Engineer: The target is a Roadblock/LAMTOR2 domain-containing protein from Actinomycetes: MSDTSPPHPLTEILTSLRDRVMGVSESVLSTADGLLVVADTDSSHAESVAALAAATLGVGRRMADQAGVGALREVVARCGSGHVIVMAVGDRALLTVMGDDGLDLAALQRESPATVERLSRALAADVAR

The starting antibody Fv, numbered sequentially along each chain, is: VH: QVQLVQSGAEVKKPGASVKVSCKAFGYFRKKYKIHWVRQAPGQGLEWVGWINPESGETNYAQKFQGRVTMTRDTSISTAYMELSRLRSDDTAVYYCARSSNRNNILLIWGQGTMVTVSS VL: DIQMTQSPSSVSASVGDRVTIACRASESVGTKLNWYQQRPGKAPQLLIYAGDTAKSGVPSRFSGSGSGTDFTLTINSLQPEDFATYYCQQSLSDKVTFGGGTKLEIK

Structure prediction before any mutation:
């Protein structure tokens, strides 16, 4: 309870997603090159997630190109006890959402566009620093 | 699909203690909380506390502080609630319920355990 | 501790009626307010979370609204299975609190 530093604006966006979508347990914002930006994690190693997300989205984009089915929106890993979803945030960033067995996937799909938009805007502001 | 299965009904005399168990089936999440919520006959829901089974961290309602102890055995995916110095007004159904570690949304509930305290 | 006040404590209604249940928090909880349905003899079940988001599988006749301190659960076109007790619960604080409940009875 002693970690009460003011939240980074990007971190607030991640925690808002977790608060609004049941079953979102963790999320990581990273660059397309696999470098960590901010994380809302509990047990996951955020730097590892960042690296894996970049590889995952890269492979997904190539698969979408091969299939001729348009621009990749997200990659969804459906797992035995949850989901991992990797989404593009603009041209240079990625949002990875880790959902548990209670994930409200419909709510996540409904909230993701606004979350991505907020992250894009906040990243643009952050670069000005 | 996760289920929470609780131990059977208990009948106790005033002054005794009771220990109720809550076993998780189907899947285990490393980061979750088990809450205990009680309901006296004809009454509303009353939160007793929670335990994080991984860390052992607990948080108790002030009303129960000093009388309740929550523990766990992670090897069998089981949480426990022990209530001591029982009184007749502790007669209730005791539920366990699970939330993620990082929220307090009680998604999954056990079936409840009736604890009766009578002379 | 955050106190939750529910009203009414009970309501009688007929199948097809529209019912509104209110919940007030003693301090702002943002949108961290959940609603539970408890049928007689059963454990409570999550109905609405985050103030207004229905859990998957919940009929569309159930809706939640509000933020801050004032929240509402609305049930449109009551069905026989809706006659139950409803509880609000704040999820902002690690010390969880429930409203007193609203018993919905058939008229």
């Amino acid at each position: 309870m002693s970690d009460t530093s003011p939240p980074h604006p990007l971190t607030e966006i991640l925690t808002s997603l977790r608060d609004r979508v049941m079953g979102v347990s963790e999320s990581v914002l990273s660059t397309a090159d696999g470098l960590l930006v901010v994380a809302d994690t509990d047990s996951s190693h955020a730097e590892s997630v960042a690296a894996l997300a970049a590889a995952t989205l890269g492979v997904g984009r190539r698969m979408a190109d091969q299939a001729g089915v348009g621009a990749l929106r997200e990659v969804v890993a459906r797992c035995g006890s949850g989901h991992v979803i990797v989404m593009a945030v603009g041209d240079r960033a990625l949002l990875t959402v880790m959902g548990d067995d209670g994930l409200d996937l419909a709510a996540l799909q409904r909230e993701s566009p606004a979350t991505v938009e907020r992250l894009s805007r906040a990243l643009a502001a952050d670069v000005a620093r | 699909q996760v289920q929470l299965v609780q131990s059977g009904a208990e009948v106790k005399k005033p002054g005794a203690s009771v220990k109720v168990s809550c076993k998780a089936f189907g899947y285990f999440r490393k980061k979750y909380k088990i809450h205990w919520v009680r309901q006296a006959p004809g009454q509303g829901l009353e939160w007793v506390g929670w335990i994080n089974p991984e860390s052992g961290e607990t948080n108790y309602a002030q009303k129960f502080q000093g009388r309740v102890t929550m523990t766990r055995d992670t090897s069998i995916s089981t949480a426990y609630m022990e209530l001591s110095r029982l009184r007749s007004d502790d007669t209730a159904v005791y539920y366990c319920a699970r939330s993620s570690n990082r929220n307090n949304i009680l998604l999954i509930w056990g079936q409840g355990t009736m604890v009766t305290v009578s002379s | 501790d955050i106190q939750m006040t529910q009203s009414p404590s009970s309501v009688s209604a007929s199948v097809g009626d529209r019912v509104t249940i209110a919940c007030r928090a003693s301090e702002s909880v943002g949108t961290k307010l959940n609603w539970y349905q408890q049928r007689p003899g059963k454990a409570p079940q999550l109905l609405i979370y985050a103030g207004d988001t229905a859990k998957s599988g919940v009929p569309s006749r159930f809706s939640g609204s509000g933020s801050g301190t004032d929240f509402t659960l609305t049930i449109n076109s009551l069905q026989p299975e809706d006659f139950a007790t409803y509880y609000c619960q704040q999820s902002l604080s690690d010390k969880v609190t429930f409203g007193g409940g609203t018993k919905l009875e058939i008229k």

Analyst: Every structure and every effect on binding here is computed from a model rather than measured.

Engineer: The first design is VH Leu107Asp, in CDR-H3, where the leucine rests against target Met22. What happens?

Analyst: Predicted binding is about the same, so the starting design remains the incumbent. The aspartate only grazes target Met22 and Gly102, which suggests that the leucine's hydrophobic contact contributes little.

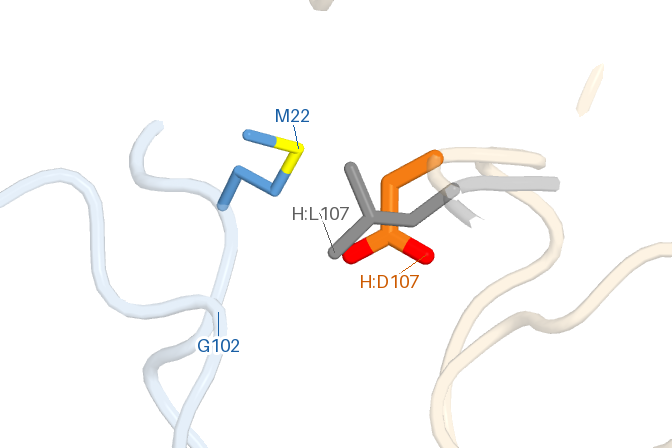
VH Leu107Asp beside target Met22 and Gly102, with the old side chain gray, the new one orange and target residues blue. Here and below, any dashes link polar atoms that lie close in one sampled model; some don't hold up in repeat predictions, and the text doesn't count them.

Engineer: VH Arg102, in CDR-H3, forms a salt bridge with target Asp40, hydrogen-bonds to the Ser25 and Asp40 backbones, and contacts Arg18 and Asp42. What about Arg102Lys?

Analyst: Predicted affinity falls sharply, and arginine stays. The model cannot place this design reliably. Lysine keeps the charge, so the site probably depends on arginine's flat guanidinium group, which donates hydrogen bonds in several directions.

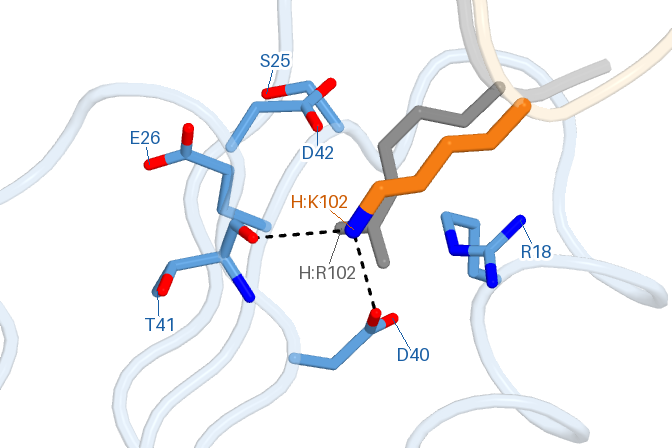
VH Arg102Lys with target Arg18, Ser25, Asp40 and Asp42.

Engineer: VL Thr53, in CDR-L2, just brushes target Asp104, Ala107 and Arg110. How does Thr53Asn fare?

Analyst: Predicted binding is stronger, and this becomes the incumbent. The asparagine hydrogen-bonds to target Arg110 and the backbone of Arg20, while VL Asp52 gains a salt bridge with Arg20. The amide likely reaches partners that threonine's shorter side chain cannot.

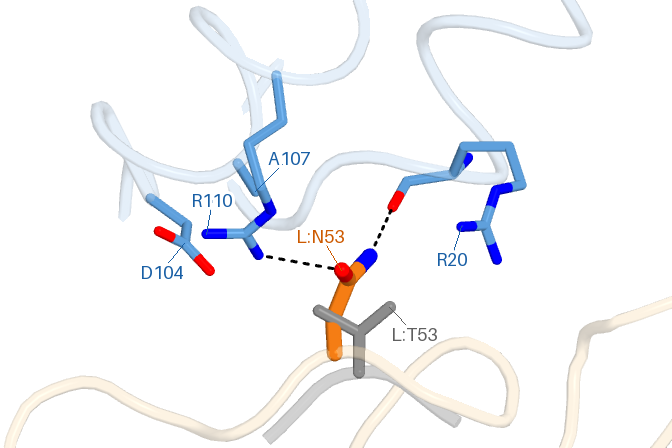
VL Thr53Asn with target Arg20, Asp104, Ala107 and Arg110.

Engineer: And VH Phe28Thr, in CDR-H1? The phenylalanine has no lasting contact with the target.

Analyst: Predicted affinity is essentially unchanged, and the substitution is not kept. The threonine skims target Asp101, and VH Lys31 settles against target Asp42, but these contacts apparently add little.

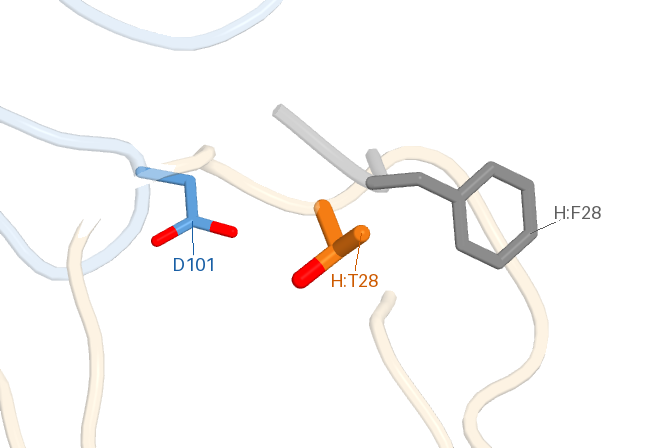
VH Phe28Thr near target Asp101, with the old binder overlaid on the new pose.

Engineer: Next is VH Arg98Leu + VH Ser100Arg + VH Leu107Ile + VL Asn53Phe. In that order, the old residues pair with target Asp101, graze Asp100, lie against Met22, and hydrogen-bond to Arg20 and Arg110. What is the result?

Analyst: The calculation strongly disfavors it, so the incumbent stands. No dependable binding geometry emerges. Putting hydrophobic groups in place of a salt bridge and hydrogen bonds is a plausible cause, but no single substitution can be blamed.

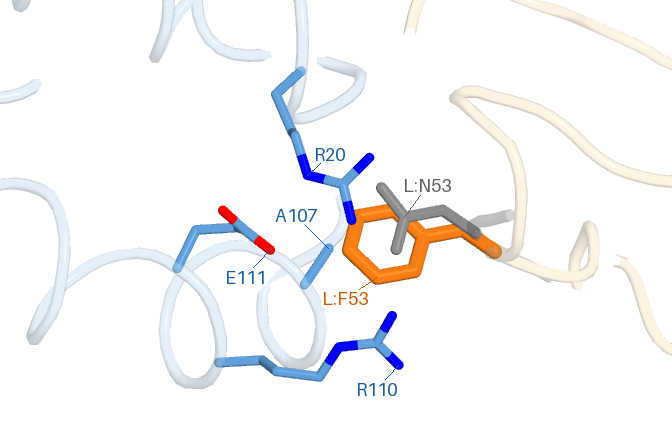
VL Asn53Phe with target Arg20, Ala107, Arg110 and Glu111.

Engineer: VL Tyr49, a framework residue, lies against target Val21, Met22 and Asp104, hydrogen-bonding to Asp104 and the Met22 backbone. What does Tyr49His do?

Analyst: It is predicted to destabilize the complex and is dropped. Histidine contacts target Arg20, Val21 and Met22 but makes neither hydrogen bond. VL Ser56 gains one to target Asp104, yet VL Lys32, Leu46 and Ala50 lose packing. Tyrosine's longer reach and hydroxyl probably help seat the surrounding VL surface.

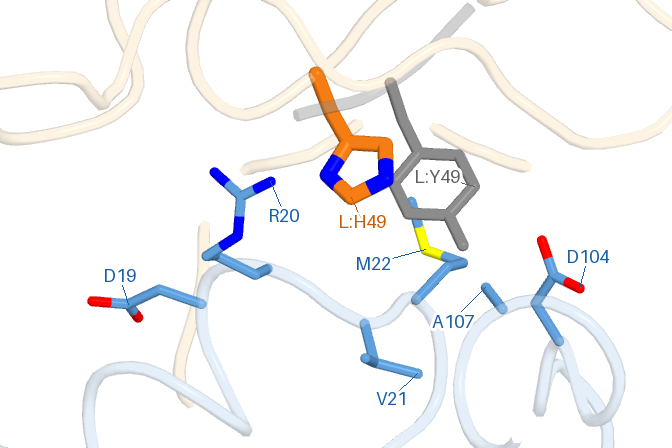
VL Tyr49His with target Arg20, Val21, Met22 and Asp104.

Engineer: Consider VH Tyr27His + VL Lys32His + VL Ala50Arg + VL Asn53Trp. The tyrosine touches target Ser81 and the lysine pairs with Asp19. The alanine and asparagine both hydrogen-bond to target Arg20, the latter also to Arg110.

Analyst: Predicted binding is far weaker, and none of these is kept. The pose is too uncertain to assign contacts. Possible causes include losing the salt bridge, placing a positive charge beside target Arg20, and crowding that area with tryptophan.

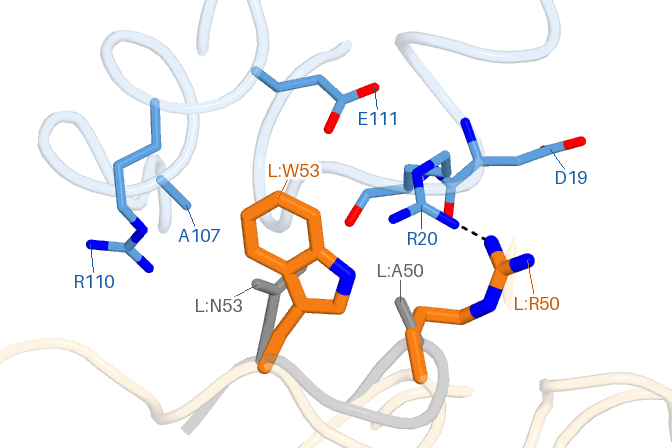
VL Asn53Trp + VL Ala50Arg with target Asp19, Arg20 and Arg110.

Engineer: What about VH Tyr27Pro + VH Leu107Glu + VL Thr31Asn + VL Ala50Phe? The VH residues contact target Ser81 and Met22, respectively. The threonine grazes target Arg20, while the alanine sits against it and bonds to it through the backbone.

Analyst: Predicted affinity falls, leaving the incumbent in place. Proline retains the target Ser81 contact, glutamate only brushes Met22 and Gly102, asparagine bonds to the Asp19 backbone, and phenylalanine covers Asp19 and Arg20. VH Phe28 gains a backbone hydrogen bond to target Ser81, and VH Arg29 gains salt bridges with target Asp100 and Asp101. However, VL Asp52 and Asn53 lose their bonds to target Arg20, which may outweigh those gains.

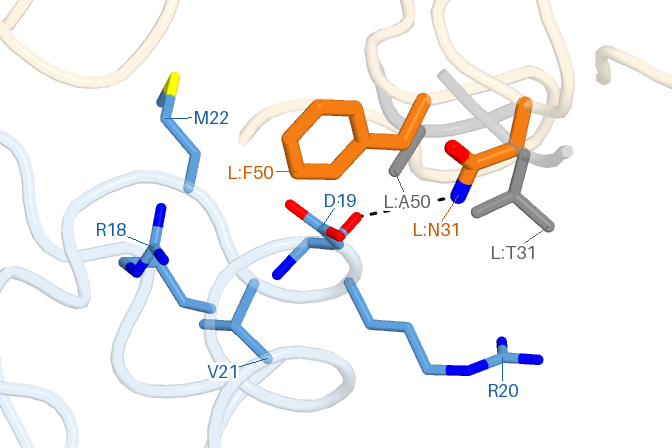
VL Ala50Phe + VL Thr31Asn beside target residues Arg18 through Met22.

Engineer: Another design is VH Arg98His + VH Leu107Tyr + VL Lys32Asn + VL Asp52Trp. The leucine meets target Met22, and the other three form salt bridges with target Asp101, Asp19 and Arg20, respectively. How does it compare?

Analyst: It is disfavored by the calculation and set aside. Tyrosine still meets target Met22 and tryptophan leans on Arg20, but histidine has no stable contact and asparagine hardly reaches Asp19. VL Thr31 and Tyr49 pick up target Arg20, while VH Ile105 and VL Leu46 come off Met22. The lost salt bridges likely matter, though their separate costs are unknown.

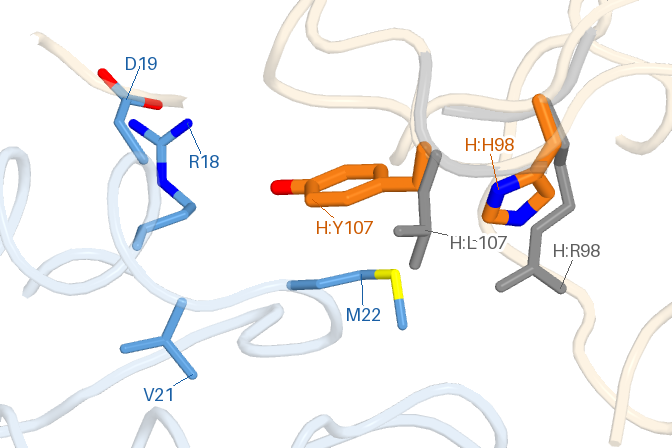
VH Leu107Tyr + VH Arg98His with target Arg18, Asp19, Val21 and Met22, the old binder overlaid on the new pose.

Engineer: VL Ala50, in CDR-L2, tucks against target Arg20 with that backbone hydrogen bond. What does Ala50Trp do alone?

Analyst: Predicted binding is weaker, so alanine stays. The indole spreads over target Asp19, Arg20 and Val21, but VL Tyr49 loses its Val21 contact, and VL Asp52 and Asn53 lose their bonds to target Arg20. The same bonds disappear in the design with phenylalanine here, suggesting that a large ring displaces its neighbors.

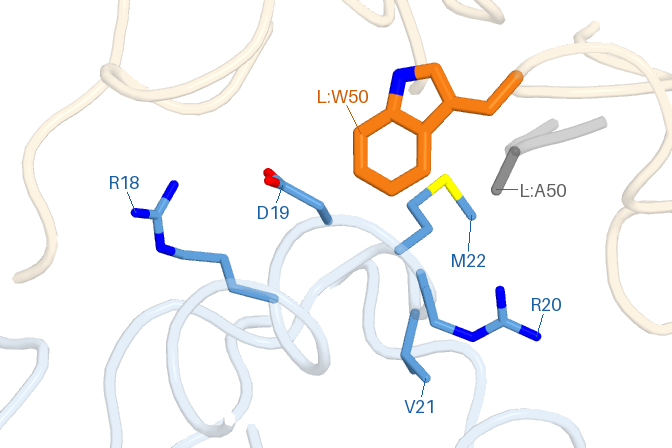
VL Ala50Trp beside target residues Arg18 through Met22.

Engineer: VH Ile105, in CDR-H3, presses against target Met22. Does Ile105Leu make a difference?

Analyst: Predicted affinity holds about level, and the incumbent keeps isoleucine. Leucine also contacts target Met22, although VL Leu46 loses that contact and VH Arg102 loses its bond to the target Asp40 backbone. Either aliphatic shape seems acceptable.

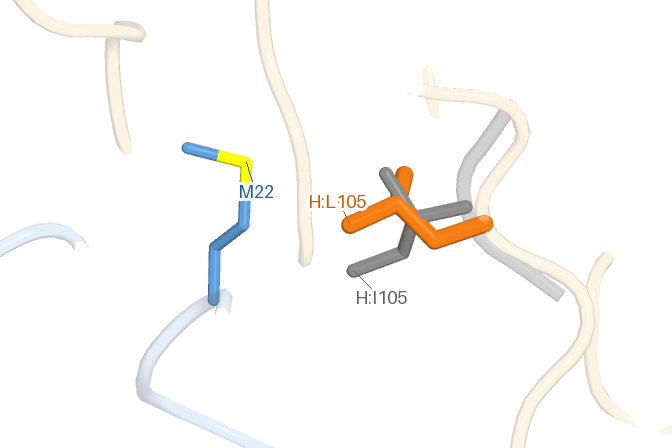
VH Ile105Leu beside target Met22.

Engineer: Within VL, take Thr31Gln + Lys32Asn + Tyr49Lys + Ala54Lys. The threonine and alanine lightly touch target Arg20 and Asp104, respectively. The lysine pairs with target Asp19, and the tyrosine engages Val21, Met22 and Asp104.

Analyst: This is predicted to destabilize the complex greatly, and the incumbent is unchanged. The model finds no convincing placement. Losing the tyrosine is a reasonable suspect, given the histidine result, but the other substitutions may contribute.

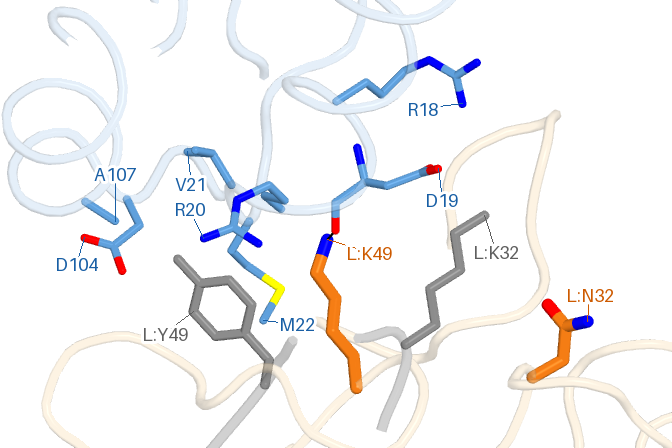
VL Tyr49Lys + VL Lys32Asn with target Asp19, Val21, Met22 and Asp104.

Engineer: VH Asn103, in CDR-H3, makes no persistent contact with the target. What follows from Asn103Gln?

Analyst: Predicted affinity rises sharply, making this the incumbent. Glutamine hydrogen-bonds to the backbones of target Arg18, Val21 and Gly23 and nestles against Arg18 and Met22. One extra methylene probably brings the same amide within reach of a loop whose backbone groups are available for bonding.

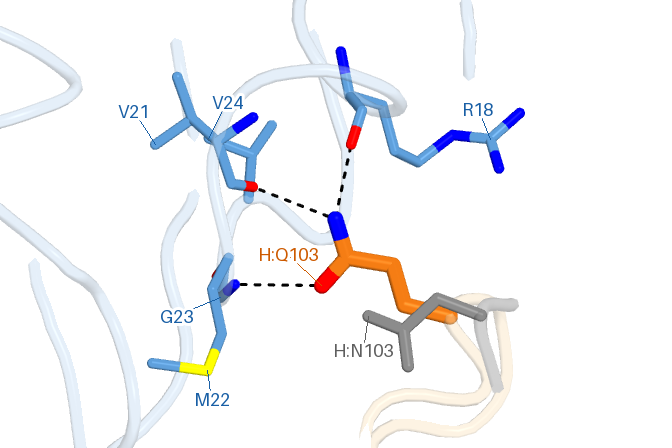
VH Asn103Gln with target Arg18, Val21, Met22, Gly23 and Val24.

Engineer: How about VH Phe28Thr + VH Arg29Phe + VH Tyr32Phe + VL Gly30Arg? VH Phe28 now grazes target Ser81 and Asp101, and VH Arg29 touches target Asp100. The tyrosine and glycine have no consistent partners on the target.

Analyst: The calculation favors it, and all four substitutions enter the incumbent. VH Phe32 lies against target Asp100 and Asp101, and VL Arg30 forms a salt bridge with target Asp19, while VH Thr28 and Phe29 make no lasting contact. VH Tyr27 leaves target Gly80 and Ser81, VH Asn101 loses its bond to target Asp42, and VL Lys32 nears the like-charged target Arg18. The new packing and salt bridge may outweigh these costs, but the credit cannot be divided.

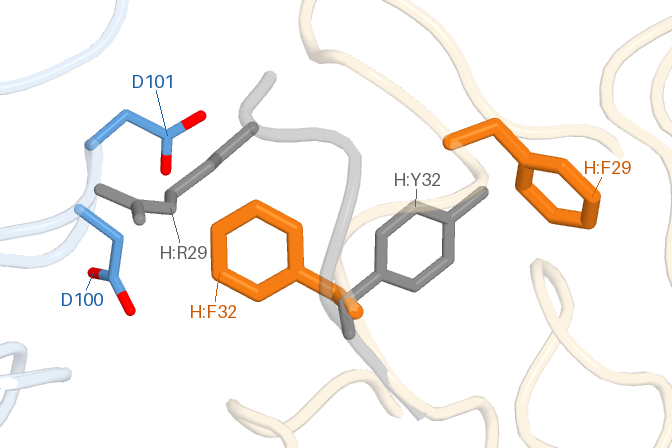
VH Arg29Phe + VH Tyr32Phe with target Asp100 and Asp101, the old binder overlaid on the new pose.

Engineer: Which design comes out best overall?

Analyst: This incumbent, with VH Phe28Thr + Arg29Phe + Tyr32Phe + Asn103Gln and VL Gly30Arg + Thr53Asn. Its predicted binding is far stronger than the starting design's, and its interface is modelled with confidence. Its sequence is: VH: QVQLVQSGAEVKKPGASVKVSCKAFGYTFKKFKIHWVRQAPGQGLEWVGWINPESGETNYAQKFQGRVTMTRDTSISTAYMELSRLRSDDTAVYYCARSSNRQNILLIWGQGTMVTVSS VL: DIQMTQSPSSVSASVGDRVTIACRASESVRTKLNWYQQRPGKAPQLLIYAGDNAKSGVPSRFSGSGSGTDFTLTINSLQPEDFATYYCQQSLSDKVTFGGGTKLEIK

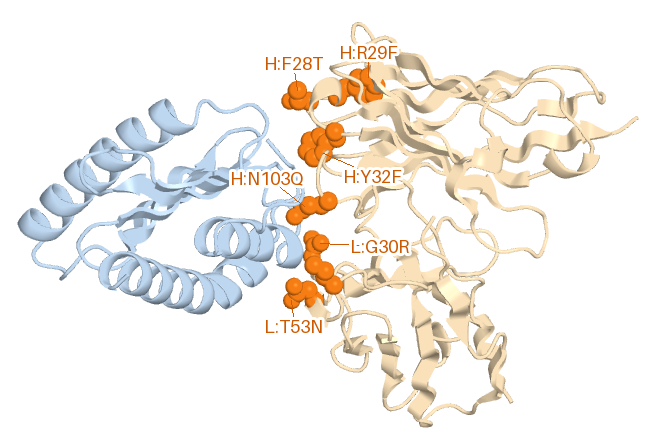
The whole final complex, with the target pale blue, the binder pale orange and side chains that differ from the start as orange spheres.

Engineer: So what does this target want from a binder?

Analyst: The predictions favor side chains with the reach and shape to hydrogen-bond along target Arg18 through Ser25, especially its backbone. Single substitutions support arginine at VH 102, which also pairs with target Asp40, glutamine at VH 103, tyrosine at VL 49 and asparagine at VL 53, with a small residue at VL 50.

Combined substitutions give less direct support for complementary charges: VH Arg98 facing target Asp101, VL Arg30 and Lys32 facing target Asp19, and VL Asp52 facing target Arg20. Around target Met22 there is some latitude, since VH 105 accepts leucine and VH 107 even aspartate.

The predictions argue against lysine at VH 102, histidine at VL 49, large rings at VL 50, and trading the polar bonds around target Arg20 for more bulk.